Q: The target is the TetR-like C-terminal domain-containing protein from Lysinibacillus xylanilyticus.

Target sequence: MPVIIQILQVFYEEADFLRLILGPNGDPYFYEKMRQFFVRYFNAYLGNRTDKSKWRFPFELTLAYNSNAILGVITYWLQHDTQQSPEEIATMLIETILKGPFEASGLRSIFEKDSE

Starting binder: NPYGDSPAGLPLEFESIVAEAYRRGLPWVRAALARARRDGDDTATIERLLVKAERLDAEERARQ

Co-folded model of the target and the binder:
């Protein structure tokens, strides 16, 4: 089972608690600890598989983008009764990271010219 | 491949973060319970969380 799905399973299983501590009346300390965890997650995964000097943009900006996007999705999911399964959330996150949100969502045509 | 395995320590690190949240979360759960009682909201879920948080807090103190 992919690590991201294992992590989302824990969010799903502990949703009642994590909704409180990561929510609007929650503890910013734990929100930041979770964000830093995802920074380390992407750094460990990507840092061993790529040459940082060849990145088009600063590597740390990519880590910041991905970690905040993941937490934004997870916190929305928690606040909306975890309506999707952990597997559905994982699929959405992975495809959005790989393709960008417009391609992953099927909304690319909104931004394309009429050359179709 | 973003679906591939990550270093073995990451799942353990995540579990440790969640465990720390429970150990430190007791006052936060109590505040949530007090707020739900004042507002007349359902308290059953928060009461279950309080039992779990109190147990984990007691277990942590026993290790010290």
């Amino acid at each position: 089972m992919p690590v991201i799905i294992q992590i989302l399973q824990v969010f799903y299983e502990e949703a009642d608690f994590l909704r409180l501590i990561l929510g609007p009346n929650g503890d910013p300390y734990f929100y930041e600890k979770m964000r830093q965890f995802f920074v380390r997650y992407f750094n460990a995964y990507l840092g061993n598989r790529t040459d940082k000097s060849k990145w088009r943009f600063p590597f740390e900006l990519t880590l910041a983008y991905n970690s905040n996007a993941i937490l934004g999705v997870i916190t929305y999911w928690l606040q909306h009764d975890t309506q999707q399964s952990p597997e559905e959330i994982a699929t959405m996150l992975i495809e959005t990271i790989l393709k960008g949100p417009f391609e992953a969502s099927g909304l690319r045509s909104i931004f394309e010219k009429d050359s179709e | 491949n973003p679906y591939g395995d990550s270093p073995a320590g990451l799942p353990l690190e995540f579990e440790s973060i969640v465990a720390e949240a429970y150990r430190r979360g007791l006052p936060w759960v109590r505040a949530a319970l007090a707020r739900a009682r004042r507002d007349g909201d359902d308290t059953a879920t928060i009461e279950r969380l309080l039992v779990k948080a109190e147990r984990l807090d007691a277990e942590e103190r026993a290790r010290q």

A: Every structure and outcome here comes from computer prediction, not laboratory measurement.

Q: If the binder gets Y3->F + V18->M, does binding suffer?

A: No, it is predicted to hold steady. In the binder's opening loop, residue 3 trades target I94 for Y41. On the first helix, M18 reaches target V10, E14 and L18, whereas valine only grazed the surface. Binder D5 loses its backbone hydrogen bond to target R49. The starting design remains the reference.

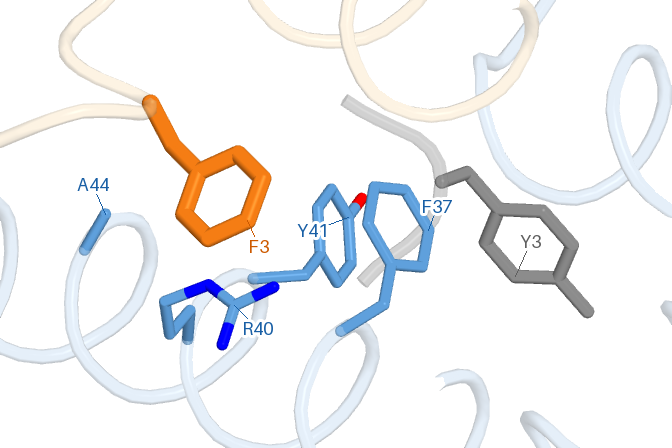
Y3->F near target F37, R40, Y41 and A44, with the old binder overlaid on the new pose; close-ups show old side chains gray, new ones orange and target residues blue. Throughout, dashed lines are the polar contacts of just the one model drawn; the text goes by what most predictions agree on, which may be fewer bonds.

Q: Does F14->R + E20->L + Y22->F improve on the reference?

A: No, predicted binding declines sharply, and no reliable pose emerges. All three sit on the first helix. Binder F14 nestled among target I7, V10, F11, M34 and F37, while E20 made polar bonds to target Y29 and K33, and Y22 to target E14. Putting a charge in that greasy pocket is the likeliest problem, though the other swaps also remove polar groups.

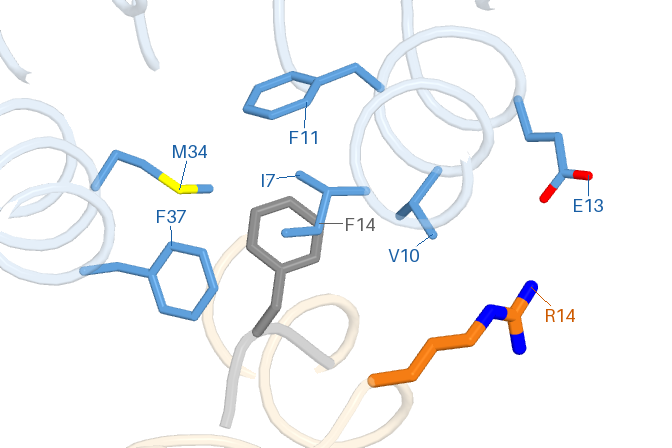
F14->R overlaid on the earlier pose, among target I7, V10, F11, M34 and F37.

Q: Report the expected outcome of E20->A + R35->I.

A: Likely comparable, so the reference stays. Binder E20 gives up its hydrogen bond to target Y29 and salt bridge with K33, and residue 35 leaves target N25. Those contacts seem dispensable, although a new hydrogen bond from binder W28 to the target G26 backbone may compensate.

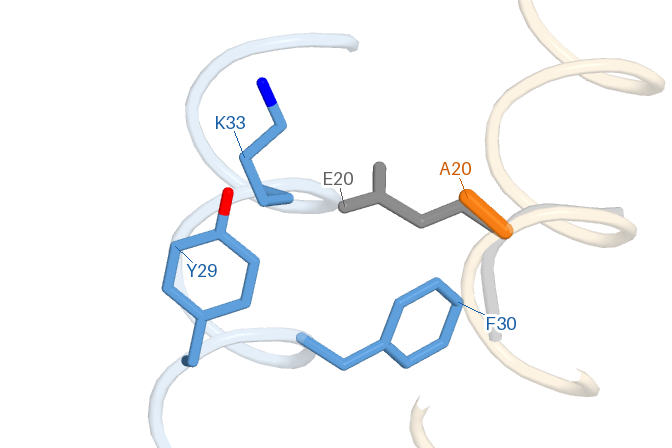
E20->A beside target Y29, F30 and K33.

Q: Would D5->N + F14->Y hurt binding?

A: Yes, badly, in the prediction. Binder Y14 keeps the same pocket neighbors and adds a hydrogen bond to the target F11 backbone, while N5 loses target R49. That loop bond also vanishes in harmless candidates, so suspicion falls on burying a hydroxyl, though neither swap is isolated.

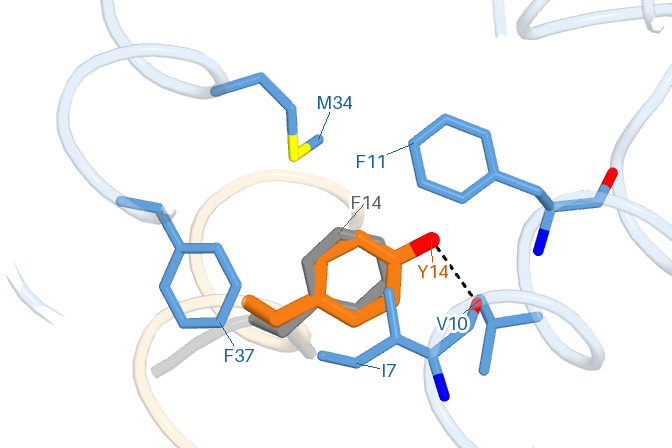
F14->Y among target I7, V10, F11, M34 and F37.

Q: Does the N1->V + A21->W version bind better?

A: No, it is modelled as on a par and is not kept. The binder's first residue hardly touched the target anyway. On the first helix, W21 adds target I21 and K33 to alanine's partners, F17 and F30, but neighboring binder E20 loses its contacts. The large ring fits, perhaps at its neighbor's expense.

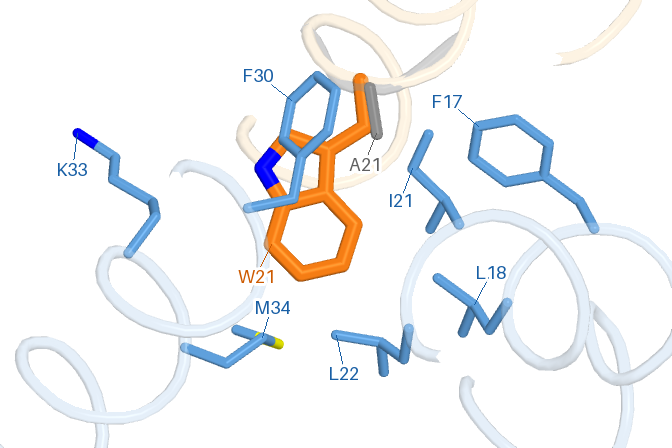
A21->W near target F17, I21, F30 and K33.

Q: What is expected of Y3->V + L49->K?

A: Binding is likely impaired. Binder V3 leaves target I94 and only brushes Y41. On the second helix, K49 lies against target D16 and F17, as leucine did. The pose shifts, taking binder L10 from target F37 and Y41 toward Q6, I7 and V10. Lysine may suit the F17 ring less well, but either swap could be responsible.

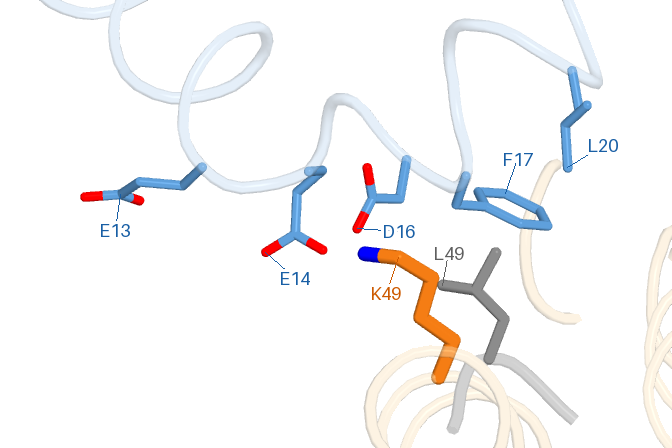
L49->K near target E14, D16, F17 and L20.

Q: With P2->N + A21->I, does binding suffer?

A: Yes, a large loss is predicted. Binder residue 2 lets go of target Y45. Binder I21 adds target L18 and I21 to alanine's contacts, yet binder I17 loses target K33 and binder A32 loses target L20. Since tryptophan is tolerated at 21, size alone is an unlikely cause. Isoleucine's branching near the backbone, or the missing proline, may matter.

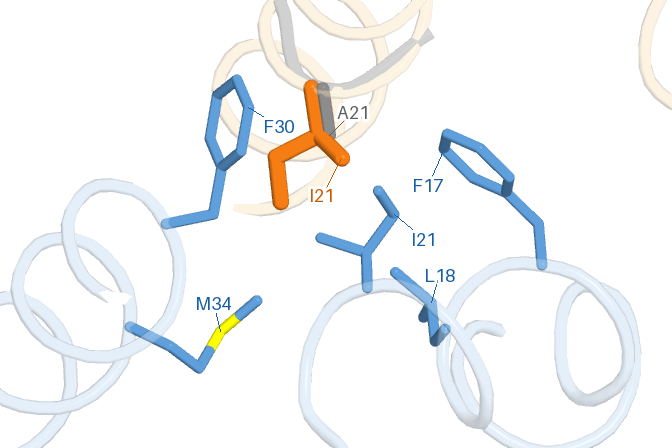
A21->I near target F17, L18, I21 and F30.

Q: Is binding improved by Y3->F + I17->M + L49->K?

A: No, it falls steeply in the model, with no trustworthy pose to inspect. Binder I17, on the first helix, sat against target K33, M34 and F37, and L49 against target D16 and F17. Y3->F was tolerated earlier, which points toward the flexible methionine, the charged lysine or both.

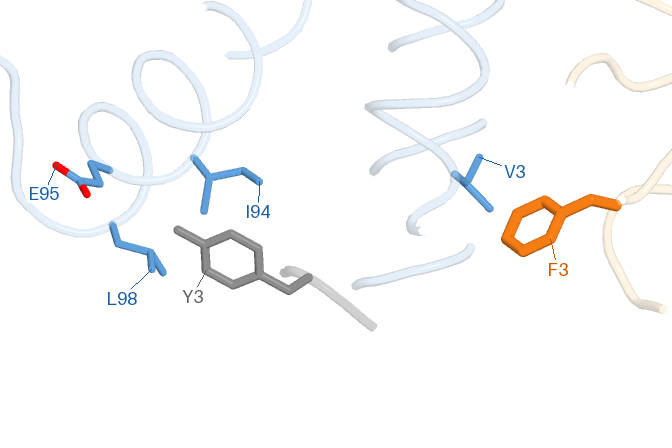
Y3->F overlaid on the earlier pose, near target V3, I94, E95 and L98.

Q: Give the expected outcome of Y3->L + Y22->L + L49->K.

A: Likely worse than the reference. Binder L3 moves onto target F37 and Y41, which binder L10 vacates. Binder L22 keeps target F17 but loses E14. Binder K49 leaves F17 and forms salt bridges with target E14 and D16, without rescuing the design. Every candidate with K49 fares worse, although each also changes residue 3.

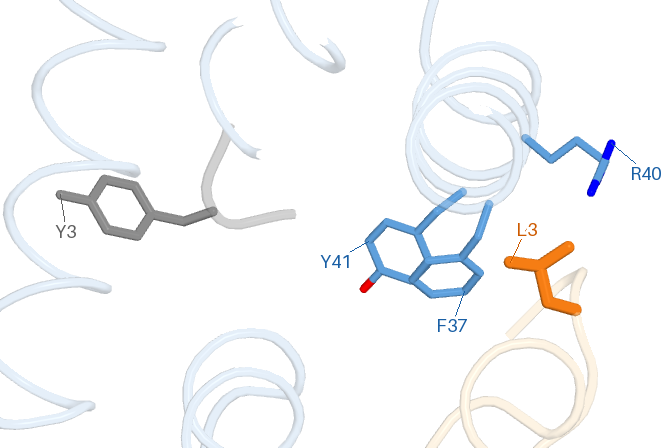
Y3->L near target F37, R40 and Y41, with the old binder overlaid on the new pose.

Q: Would binding suffer from A32->F + T45->G?

A: Yes, severely, by prediction. On the first helix, binder F32 touches only target L20, just as alanine did, while G45 loses target D16. The contacts explain little. The ring may crowd a tight spot, or glycine may loosen the second helix.

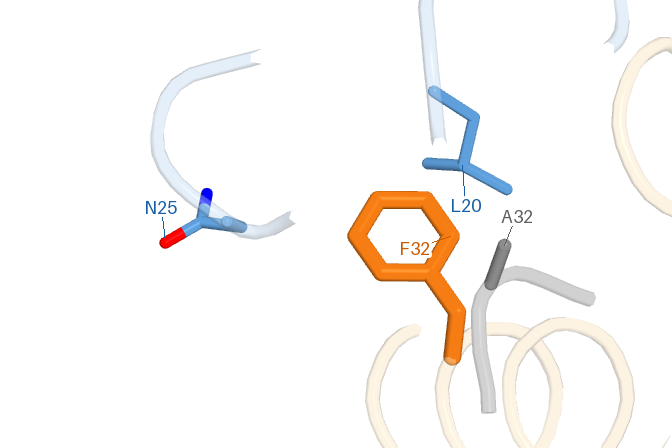
A32->F beside target L20 and N25.

Q: Does Y3->I + R24->W + T45->Y bind better than the reference?

A: No, computed binding declines. Binder I3 trades target I94 for M1 and Y45. On the first helix, W24 keeps target F30 but loses Y29, and binder Y45 simply retains target D16. Binder L10 and I17 both lose target F37, so the added bulk may disturb the existing fit.

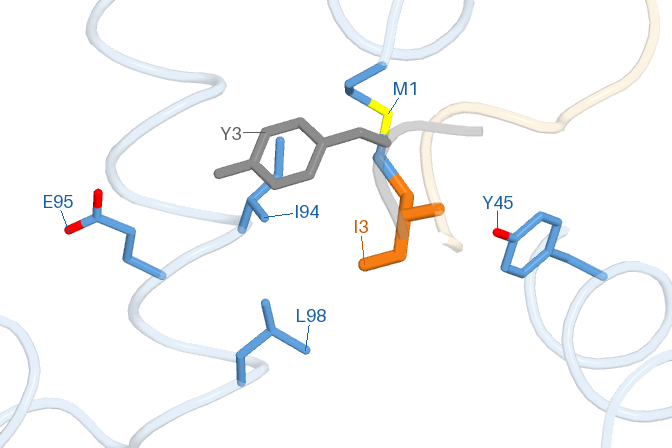
Y3->I near target M1, Y45 and I94.

Q: What is the expected result of L10->R + Y22->L?

A: Likely improved, and this becomes the reference. Early in the first helix, binder R10 leaves target F37 and Y41 for Q6 and V10, while binder P11 picks up target I7 and F37. Binder L22 still rests on target E14 and F17, so tyrosine's hydrogen bond appears unnecessary. Y22->L also appeared in a weaker candidate, and neither swap can take sole credit.

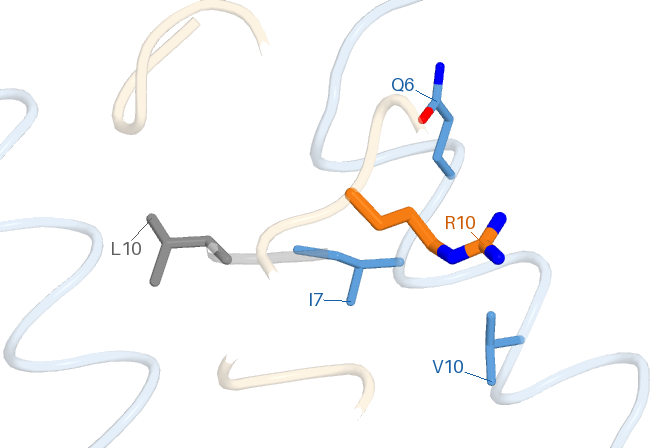
L10->R near target Q6, I7 and V10, with the old binder overlaid on the new pose.

Q: If A32->V + A53->D is made, does binding suffer?

A: Yes, predicted binding collapses and the pose becomes uncertain. Binder A32 touched target L20, and A53, on the second helix, touched target F17. Aspartate would bring a negative charge to an aromatic ring flanked by acidic residues. Both candidates that enlarge A32 do badly, hinting at limited room, though each carries another swap.

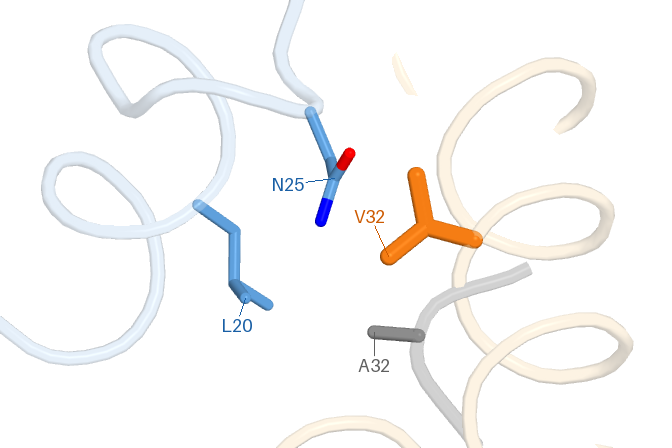
A32->V beside target L20 and N25.

Q: Does the P11->R + A21->Y version improve binding?

A: Yes, predicted binding improves, making this the new reference. Where alanine touched only target F30, binder Y21 also meets F17, I21 and D27, and hydrogen-bonds to D27 and the F30 backbone. That combination of ring and well-placed hydroxyl may be what tryptophan and isoleucine lacked. However, binder R11 also trades target V3, I7 and F37 for Q6, and the pose shifts, so either swap may contribute.

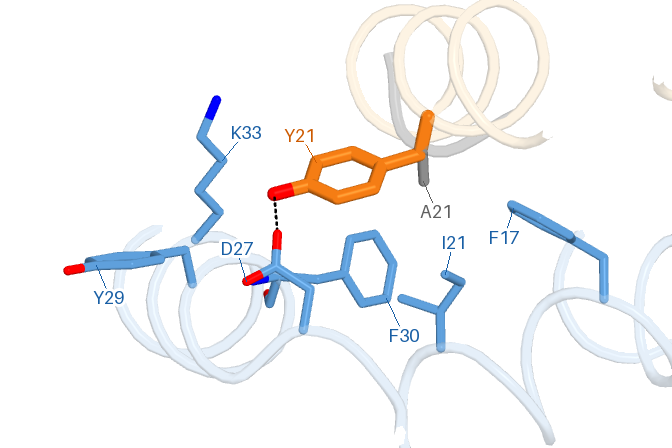
A21->Y near target F17, I21, D27 and F30.

Q: Report the expected outcome of R10->L + G25->R + W28->F.

A: Likely stronger, and all three first-helix swaps carry forward. Binder L10 covers target F37 and Y41, as arginine did in the shifted pose. Glycine barely reached target F17, whereas binder R25 lies against it and forms a salt bridge with target E14. Binder F28 keeps target I21 and D27, exchanging G26 for F17. Binder R35 gains hydrogen bonds to the backbone of target N25 and G26. Better coverage of F17 and charge pairing plausibly help together.

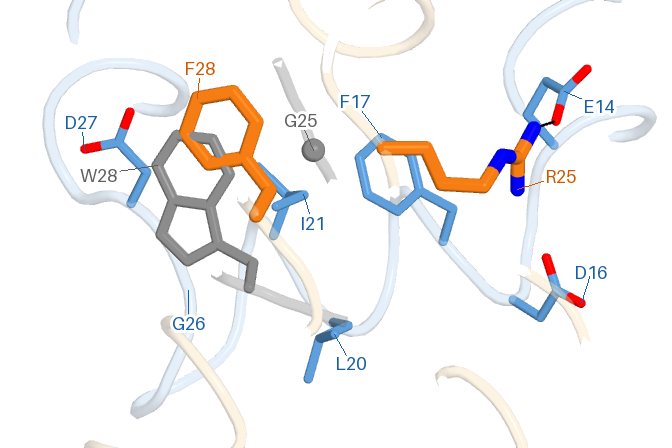
W28->F + G25->R near target E14, F17, I21 and D27.

Q: Would D5->I + K52->Y harm binding?

A: Yes, the prediction is far poorer and gives no dependable pose. Binder D5 rested on target A44, and K52, on the second helix, formed a salt bridge with target D16. Losing that charge pair may matter, as may making the loop greasier. The reference stands.

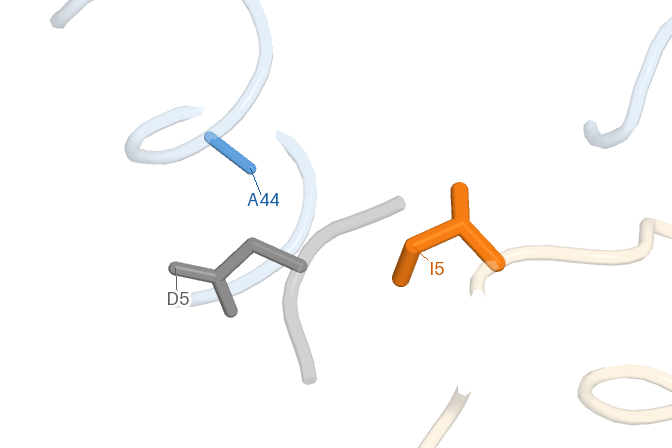
D5->I overlaid on the earlier pose, beside target A44.

Q: Which design is best overall?

A: The one carrying P11->R + A21->Y + Y22->L + G25->R + W28->F, with leucine restored at 10. It is predicted to bind far better than the start, with a confidently modelled interface.

Final binder: NPYGDSPAGLRLEFESIVAEYLRRRLPFVRAALARARRDGDDTATIERLLVKAERLDAEERARQ

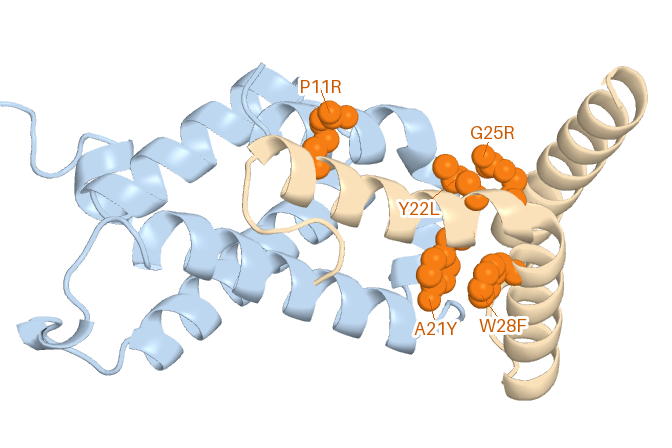
The final complex, with the target pale blue, the binder pale orange and side chains that differ from the start as orange spheres.

Q: What does this target want from a binder?

A: The predictions favor a helix that covers two hydrophobic patches. At the first, binder F14 fills the pocket of target I7, V10, F11, M34 and F37, flanked by nonpolar binder L10 and I17. At the second, binder Y21, L22, F28 and V29 surround target F17, with the tyrosine's hydroxyl finding polar partners. Around the edges, they favor complementary charges: binder R25 with target E14, binder K52 with target D16, and binder E13 with target R40.

They disfavor candidates with a polar or charged group at binder 14, isoleucine at 21, anything larger than alanine at 32, lysine at 49 or aspartate at 53. Because swaps come in groups, each warning is an inference. Extra contacts alone do not ensure better predicted binding, and burying a polar group can be costly even when it finds a hydrogen bond.